Interviewer: The target is a bacterial acylphosphatase: MKRAEIIVNGLVQGVGFRYYVLRHAQKLGLKGYVKNLFSGEVLTVVEGEEYKIEELFNLIKIGPPMSDVKNAFIKWFEPKNEFTKFEIRY

The starting nanobody is: EVQLVESGGGVVQPGRSLRLSCAASGFTLSTSEMSWVRQAPGKGLEWIGDIFRKGITYYNPSLKSLVTISRDDSTNTLYLQMNSLRAEDTAIYYCAKEPDYRSGDGPLWGKGTLVTVSS

All structures and binding effects here are computed predictions, not measurements.

The binder's Y58 rests against target Y19, and its P99 against target Q13. Is it correct to say that Y58M/P99H outperforms the starting design?

Designer: No, it is predicted to underperform, so the start remains our baseline. The variant has no reliably modelled pose, and either mutation could be responsible.

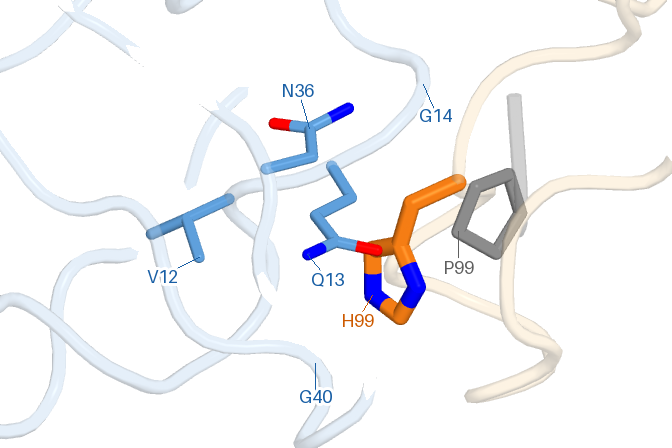
P99H is overlaid on the baseline pose near target V12, Q13, G14 and N36, with the old side chain gray, the new one orange and target residues blue. The close-ups each come from a single predicted structure, whose polar contacts are dashed; the text counts only contacts that most of the models share.

Interviewer: Binder R53, in CDR2, touches target M66, while Y101, in CDR3, touches target L11. Does R53Y/Y101F improve binding?

Designer: No, predicted binding is worse, and the pose is uncertain. The variant gives up both a charge at 53 and a hydroxyl at 101, so their effects are entangled.

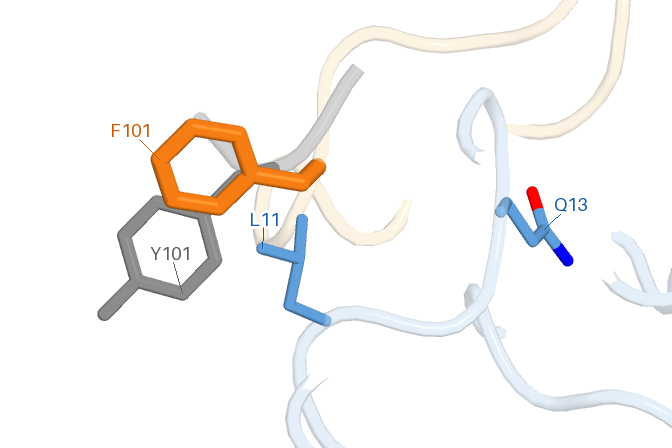
Y101F is shown with target L11 and Q13.

Interviewer: Is P99L favourable on its own, replacing the proline against target Q13?

Designer: It is predicted to be unfavourable. No dependable contacts emerge, but proline restricts the backbone, so leucine may leave CDR3 less well shaped for binding.

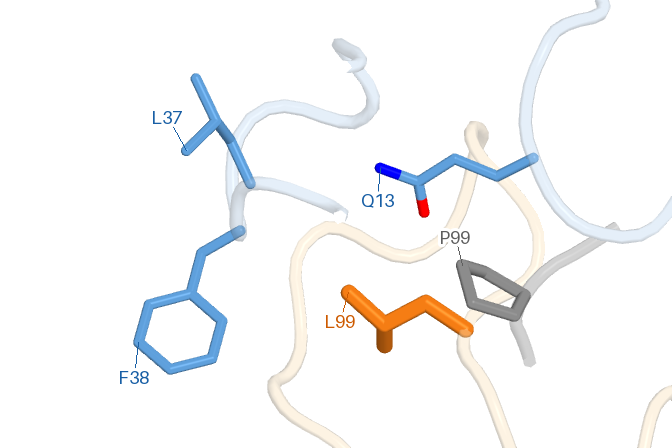
P99L is shown with target Q13, L37 and F38.

Interviewer: Binder E33, in CDR1, touches target G14, hydrogen-bonds to the backbone of target V15 and G16, and forms a salt bridge with target R18. Does E33N outperform the baseline?

Designer: It underperforms in the prediction, with no settled pose. Asparagine can hydrogen-bond, but it is shorter and neutral, so it probably makes a poorer partner for the arginine.

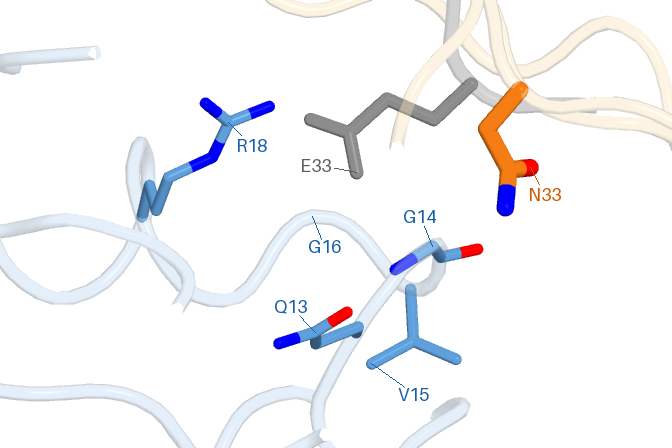
E33N is shown with target Q13, G14, V15, G16 and R18.

Interviewer: E33K/Y101H changes that same glutamate and the tyrosine on target L11. Does it bind better?

Designer: No, it is expected to bind worse. Its placement is unclear. Lysine could repel target R18, although the histidine may also contribute.

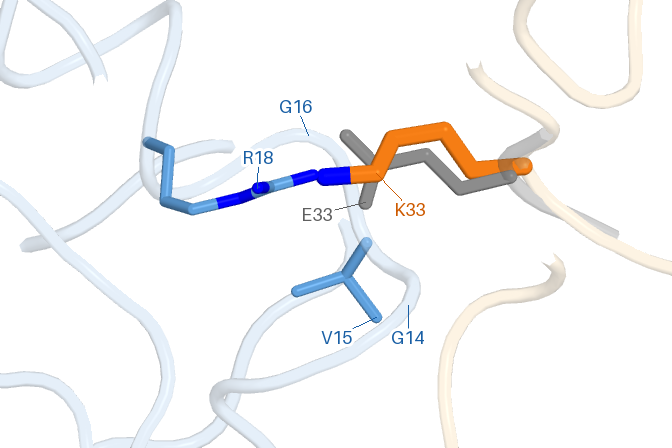
E33K is overlaid on the baseline pose near target G14, V15, G16 and R18.

Interviewer: Binder E98, in CDR3, lies against target R18, forms a salt bridge with it and hydrogen-bonds to target N36. Is E98Q a favourable change?

Designer: No, the prediction is unfavourable, and gives no trustworthy pose. Glutamine keeps nearly the same shape without the charge, which suggests that the charge itself matters.

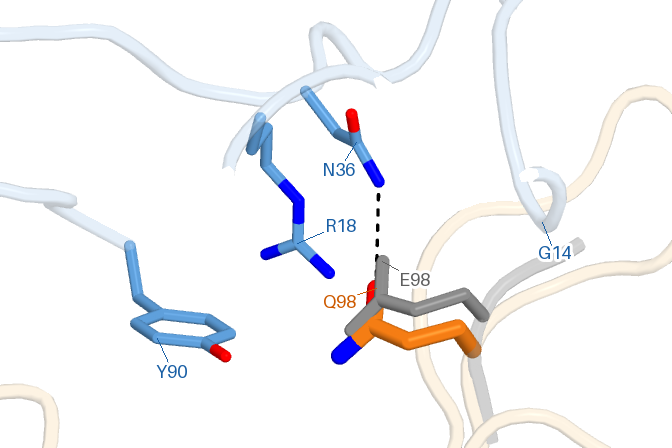
E98Q is shown with target G14, R18, N36 and Y90.

Interviewer: Binder S35, in CDR1, hydrogen-bonds to target Y90, and P107, in CDR3, meets target F38. Is it fair to say S35G/P107A beats the baseline?

Designer: No, it is predicted to fall short, with its contacts unresolved. Glycine removes the bonding hydroxyl, and both mutations may loosen the backbone.

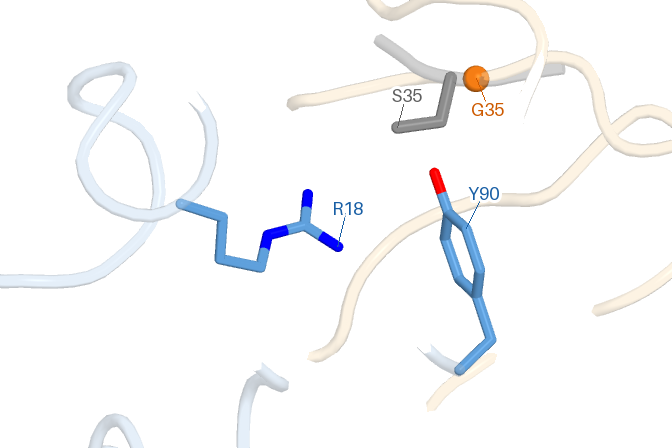
S35G is shown with target R18 and Y90.

Interviewer: Returning to the binder glutamate that contacts target R18 and N36, does E98R strengthen binding?

Designer: No, computed binding drops. There is no firm pose to inspect, but a long, positive side chain would probably repel the arginine that glutamate attracts.

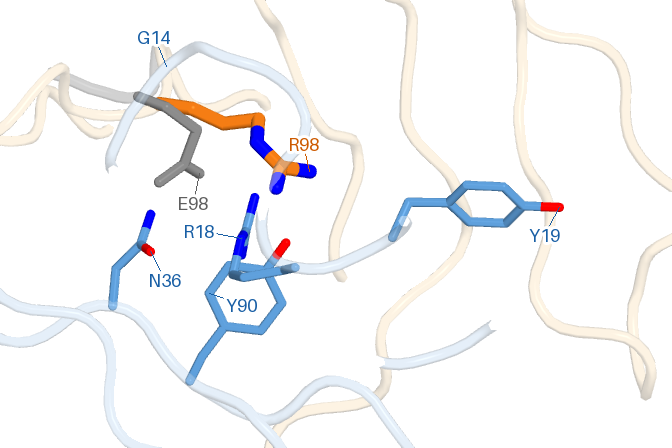
E98R is overlaid on the baseline pose near target R18, Y19, N36 and Y90.

Interviewer: Would Y101M alone be favourable, at the binder's contact with target L11?

Designer: It is modelled as unfavourable, without a clear binding arrangement. Methionine seems a reasonable neighbour for leucine, so hydrophobicity alone is apparently not enough here.

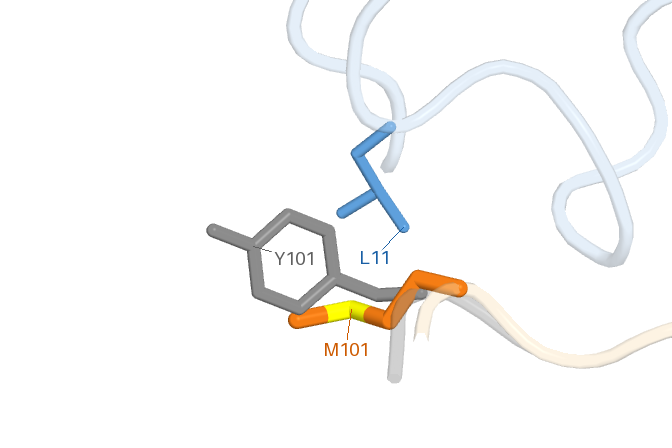
Y101M is shown with target L11.

Interviewer: Binder D50, in CDR2, only grazes target R18 and Y90, and G106, in CDR3, just brushes target F38. Does D50Y/G106L outperform the baseline?

Designer: No, it is predicted to underperform and cannot be placed reliably. Either larger side chain might crowd the interface, and an acid near target R18 is also lost.

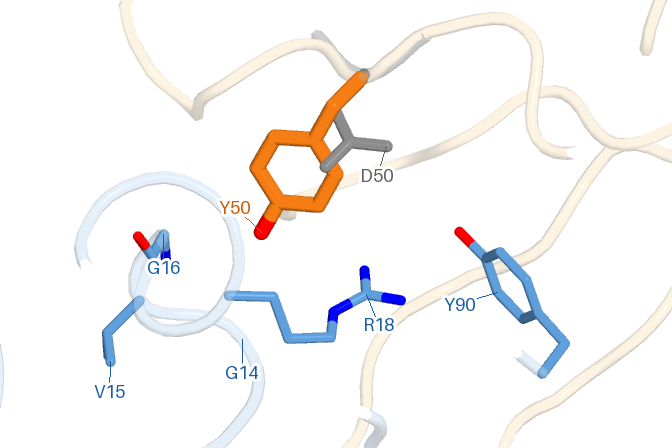
D50Y is overlaid on the baseline pose near target G14, V15, G16, R18 and Y90.

Interviewer: E98L/Y101L replaces the glutamate paired with target R18 and the tyrosine on target L11. Does binding go up?

Designer: No, predicted binding goes down, and the geometry is uncertain. Leucine cannot form a salt bridge, which fits the other losses at binder position 98, though either mutation could contribute.

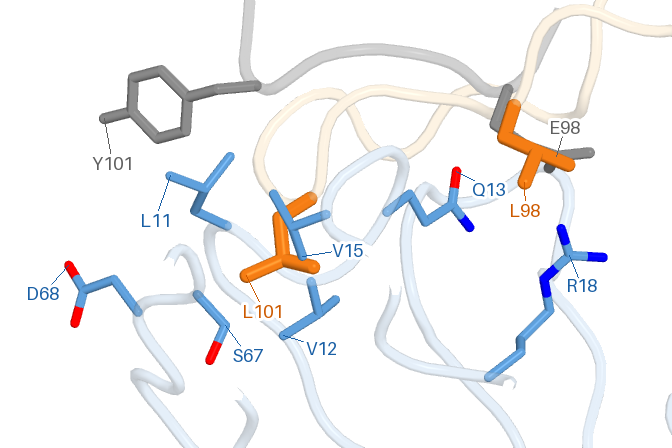
E98L/Y101L is overlaid on the baseline pose near target residues including L11, Q13, V15 and R18.

Interviewer: Is the small change Y58F favourable, where CDR2 meets target Y19?

Designer: No, it is computed to be unfavourable, with no dependable pose. The ring survives, so the hydroxyl may matter, although the baseline contacts do not explain why.

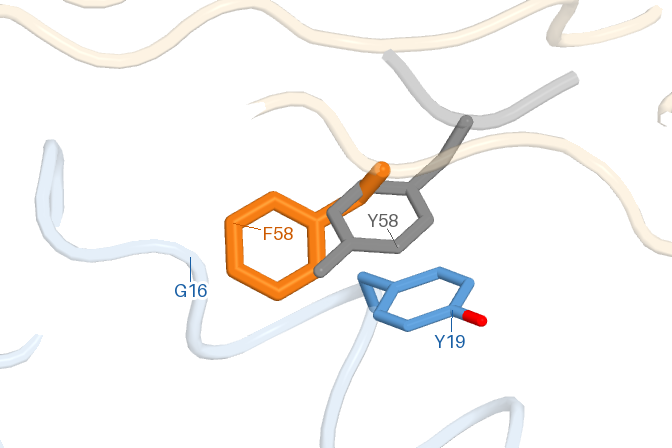
Y58F is shown with target G16 and Y19.

Interviewer: Binder R53 touches target M66, while its neighbour K54 makes no lasting target contact. Does R53Y/K54D bind better?

Designer: No, it is predicted to bind worse. The pair makes CDR2 more negative, but without a reliable pose the cause stays open.

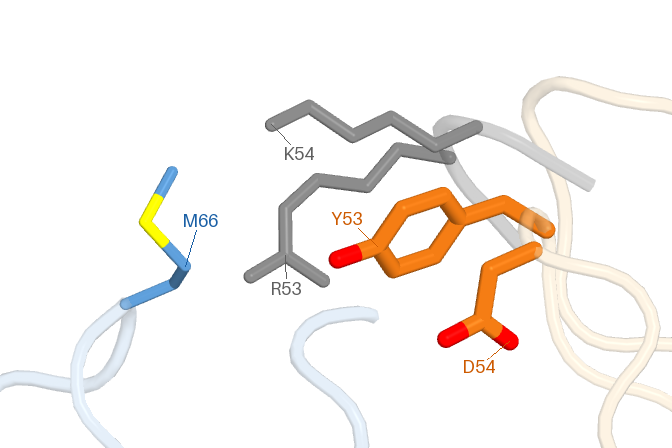
R53Y/K54D is shown with target M66.

Interviewer: Y58I puts a branched side chain in place of the ring against target Y19. Is it correct to say it outperforms the baseline?

Designer: No, it underperforms in the prediction, again without clear contacts. With the phenylalanine and methionine variants also worse, this position may need tyrosine's combination of ring and hydroxyl.

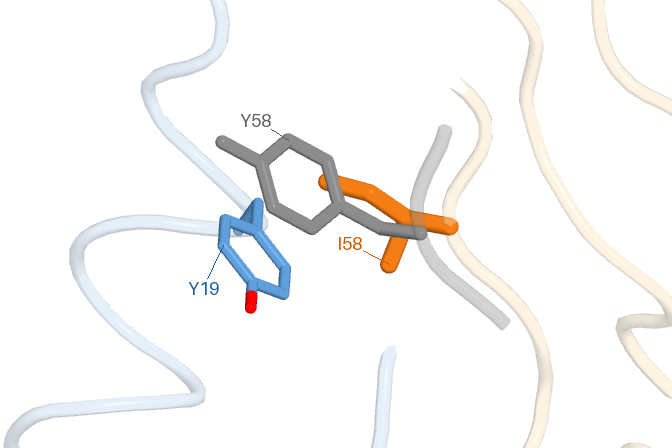
Y58I is shown with target Y19.

Interviewer: R53Y/Y101S changes the starting design's contacts with target M66 and L11. Is that favourable?

Designer: Yes, predicted binding is far better, and both mutations enter the baseline. Binder Y53 lies against target M66. Binder S101 still touches target L11 and now hydrogen-bonds to the backbone of target G10, V12, Q13 and G40, with a bond between its own backbone and that of Q13 too. Serine is probably small enough to nestle into this loop while offering a hydroxyl.

Elsewhere, binder F52 gains contact with target G14 and V15, binder E98 trades its hydrogen bond to target N36 for one to Y90, and binder E33 loses its bonds to the target backbone. R53Y also appears in two weaker variants, which points toward serine, but neither mutation is tested alone.

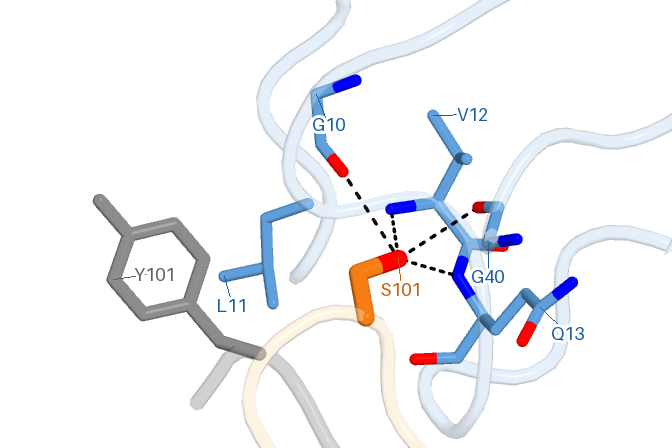
Y101S is shown with target G10, L11, V12, Q13 and G40.

Interviewer: Binder E33 now touches target G14 and pairs with target R18, while F52, in CDR2, covers target G14, V15 and M66. Does E33D/F52W outperform this baseline?

Designer: No, it is predicted to be far worse, with no settled pose, so neither mutation is kept. Aspartate may be too short to reach the arginine well, or tryptophan too bulky for the loop.

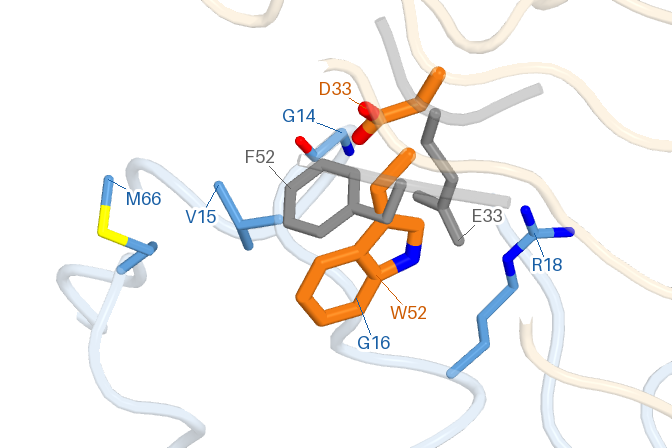
E33D/F52W is shown with target G14, V15, G16, R18 and M66.

Interviewer: In the current baseline, binder P107 sits against target Y90. Does P107I improve binding?

Designer: Yes, predicted binding rises greatly, and P107I is carried forward. Isoleucine keeps the contact with target Y90. Binder P99 gains contact with target Q13 and binder R102 hydrogen-bonds to the backbone of target G14, while binder S101 loses its bond to target G40. The branched hydrophobic side chain may fit the ring better, or removing proline may let CDR3 settle differently.

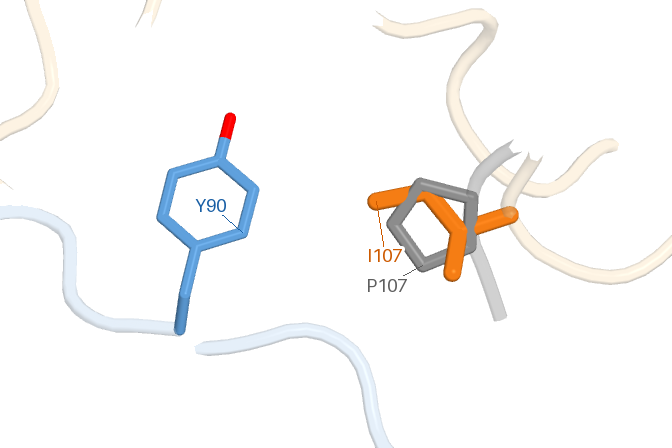
P107I is shown with target Y90.

Interviewer: Is Y53N favourable, replacing the binder ring that rests on target M66?

Designer: It is predicted to be about neutral, so the baseline keeps Y53. Asparagine hardly reaches the methionine, which suggests that this contact contributes little.

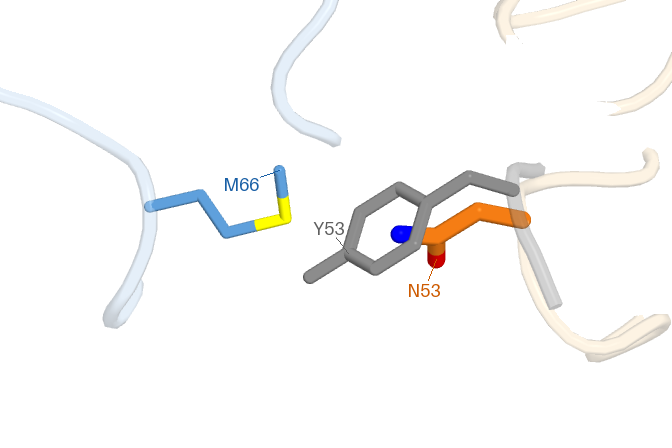
Y53N is shown with target M66.

Interviewer: Which design is best overall?

Designer: R53Y/Y101S/P107I, which has a confidently modelled interface and far better predicted binding than the start: EVQLVESGGGVVQPGRSLRLSCAASGFTLSTSEMSWVRQAPGKGLEWIGDIFYKGITYYNPSLKSLVTISRDDSTNTLYLQMNSLRAEDTAIYYCAKEPDSRSGDGILWGKGTLVTVSS

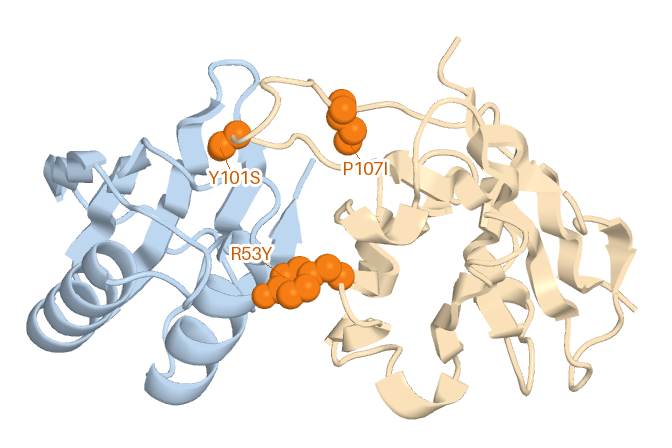
The final complex is shown with the target pale blue, the binder pale orange and the side chains of R53Y/Y101S/P107I as orange spheres.

Interviewer: What does this target want from a binder?

Designer: The predictions favour acids around target R18, where binder E33, D50 and E98 all form salt bridges in the final model. Along the target loop from G10 to V15, they favour a small hydrogen-bonding serine at binder position 101, supported by P99, R102 and the ring of F52.

Target Y90 is best served by hydrophobic neighbours, namely binder I107 and framework residues V37, L45, W47 and W109, with hydrogen bonds from binder S35 and E98. Binder W47 also touches target Y19, L22 and I88, though no variant tests these framework residues. Tyrosine is preferred at binder position 58, against target Y19, while position 53 accepts either tyrosine or asparagine.

The predictions argue against neutralising or reversing the charge at binder positions 33 and 98, and against replacing Y58 or P99. Added bulk at 50, 52 or 106 also looks risky, though that evidence comes only from paired mutations.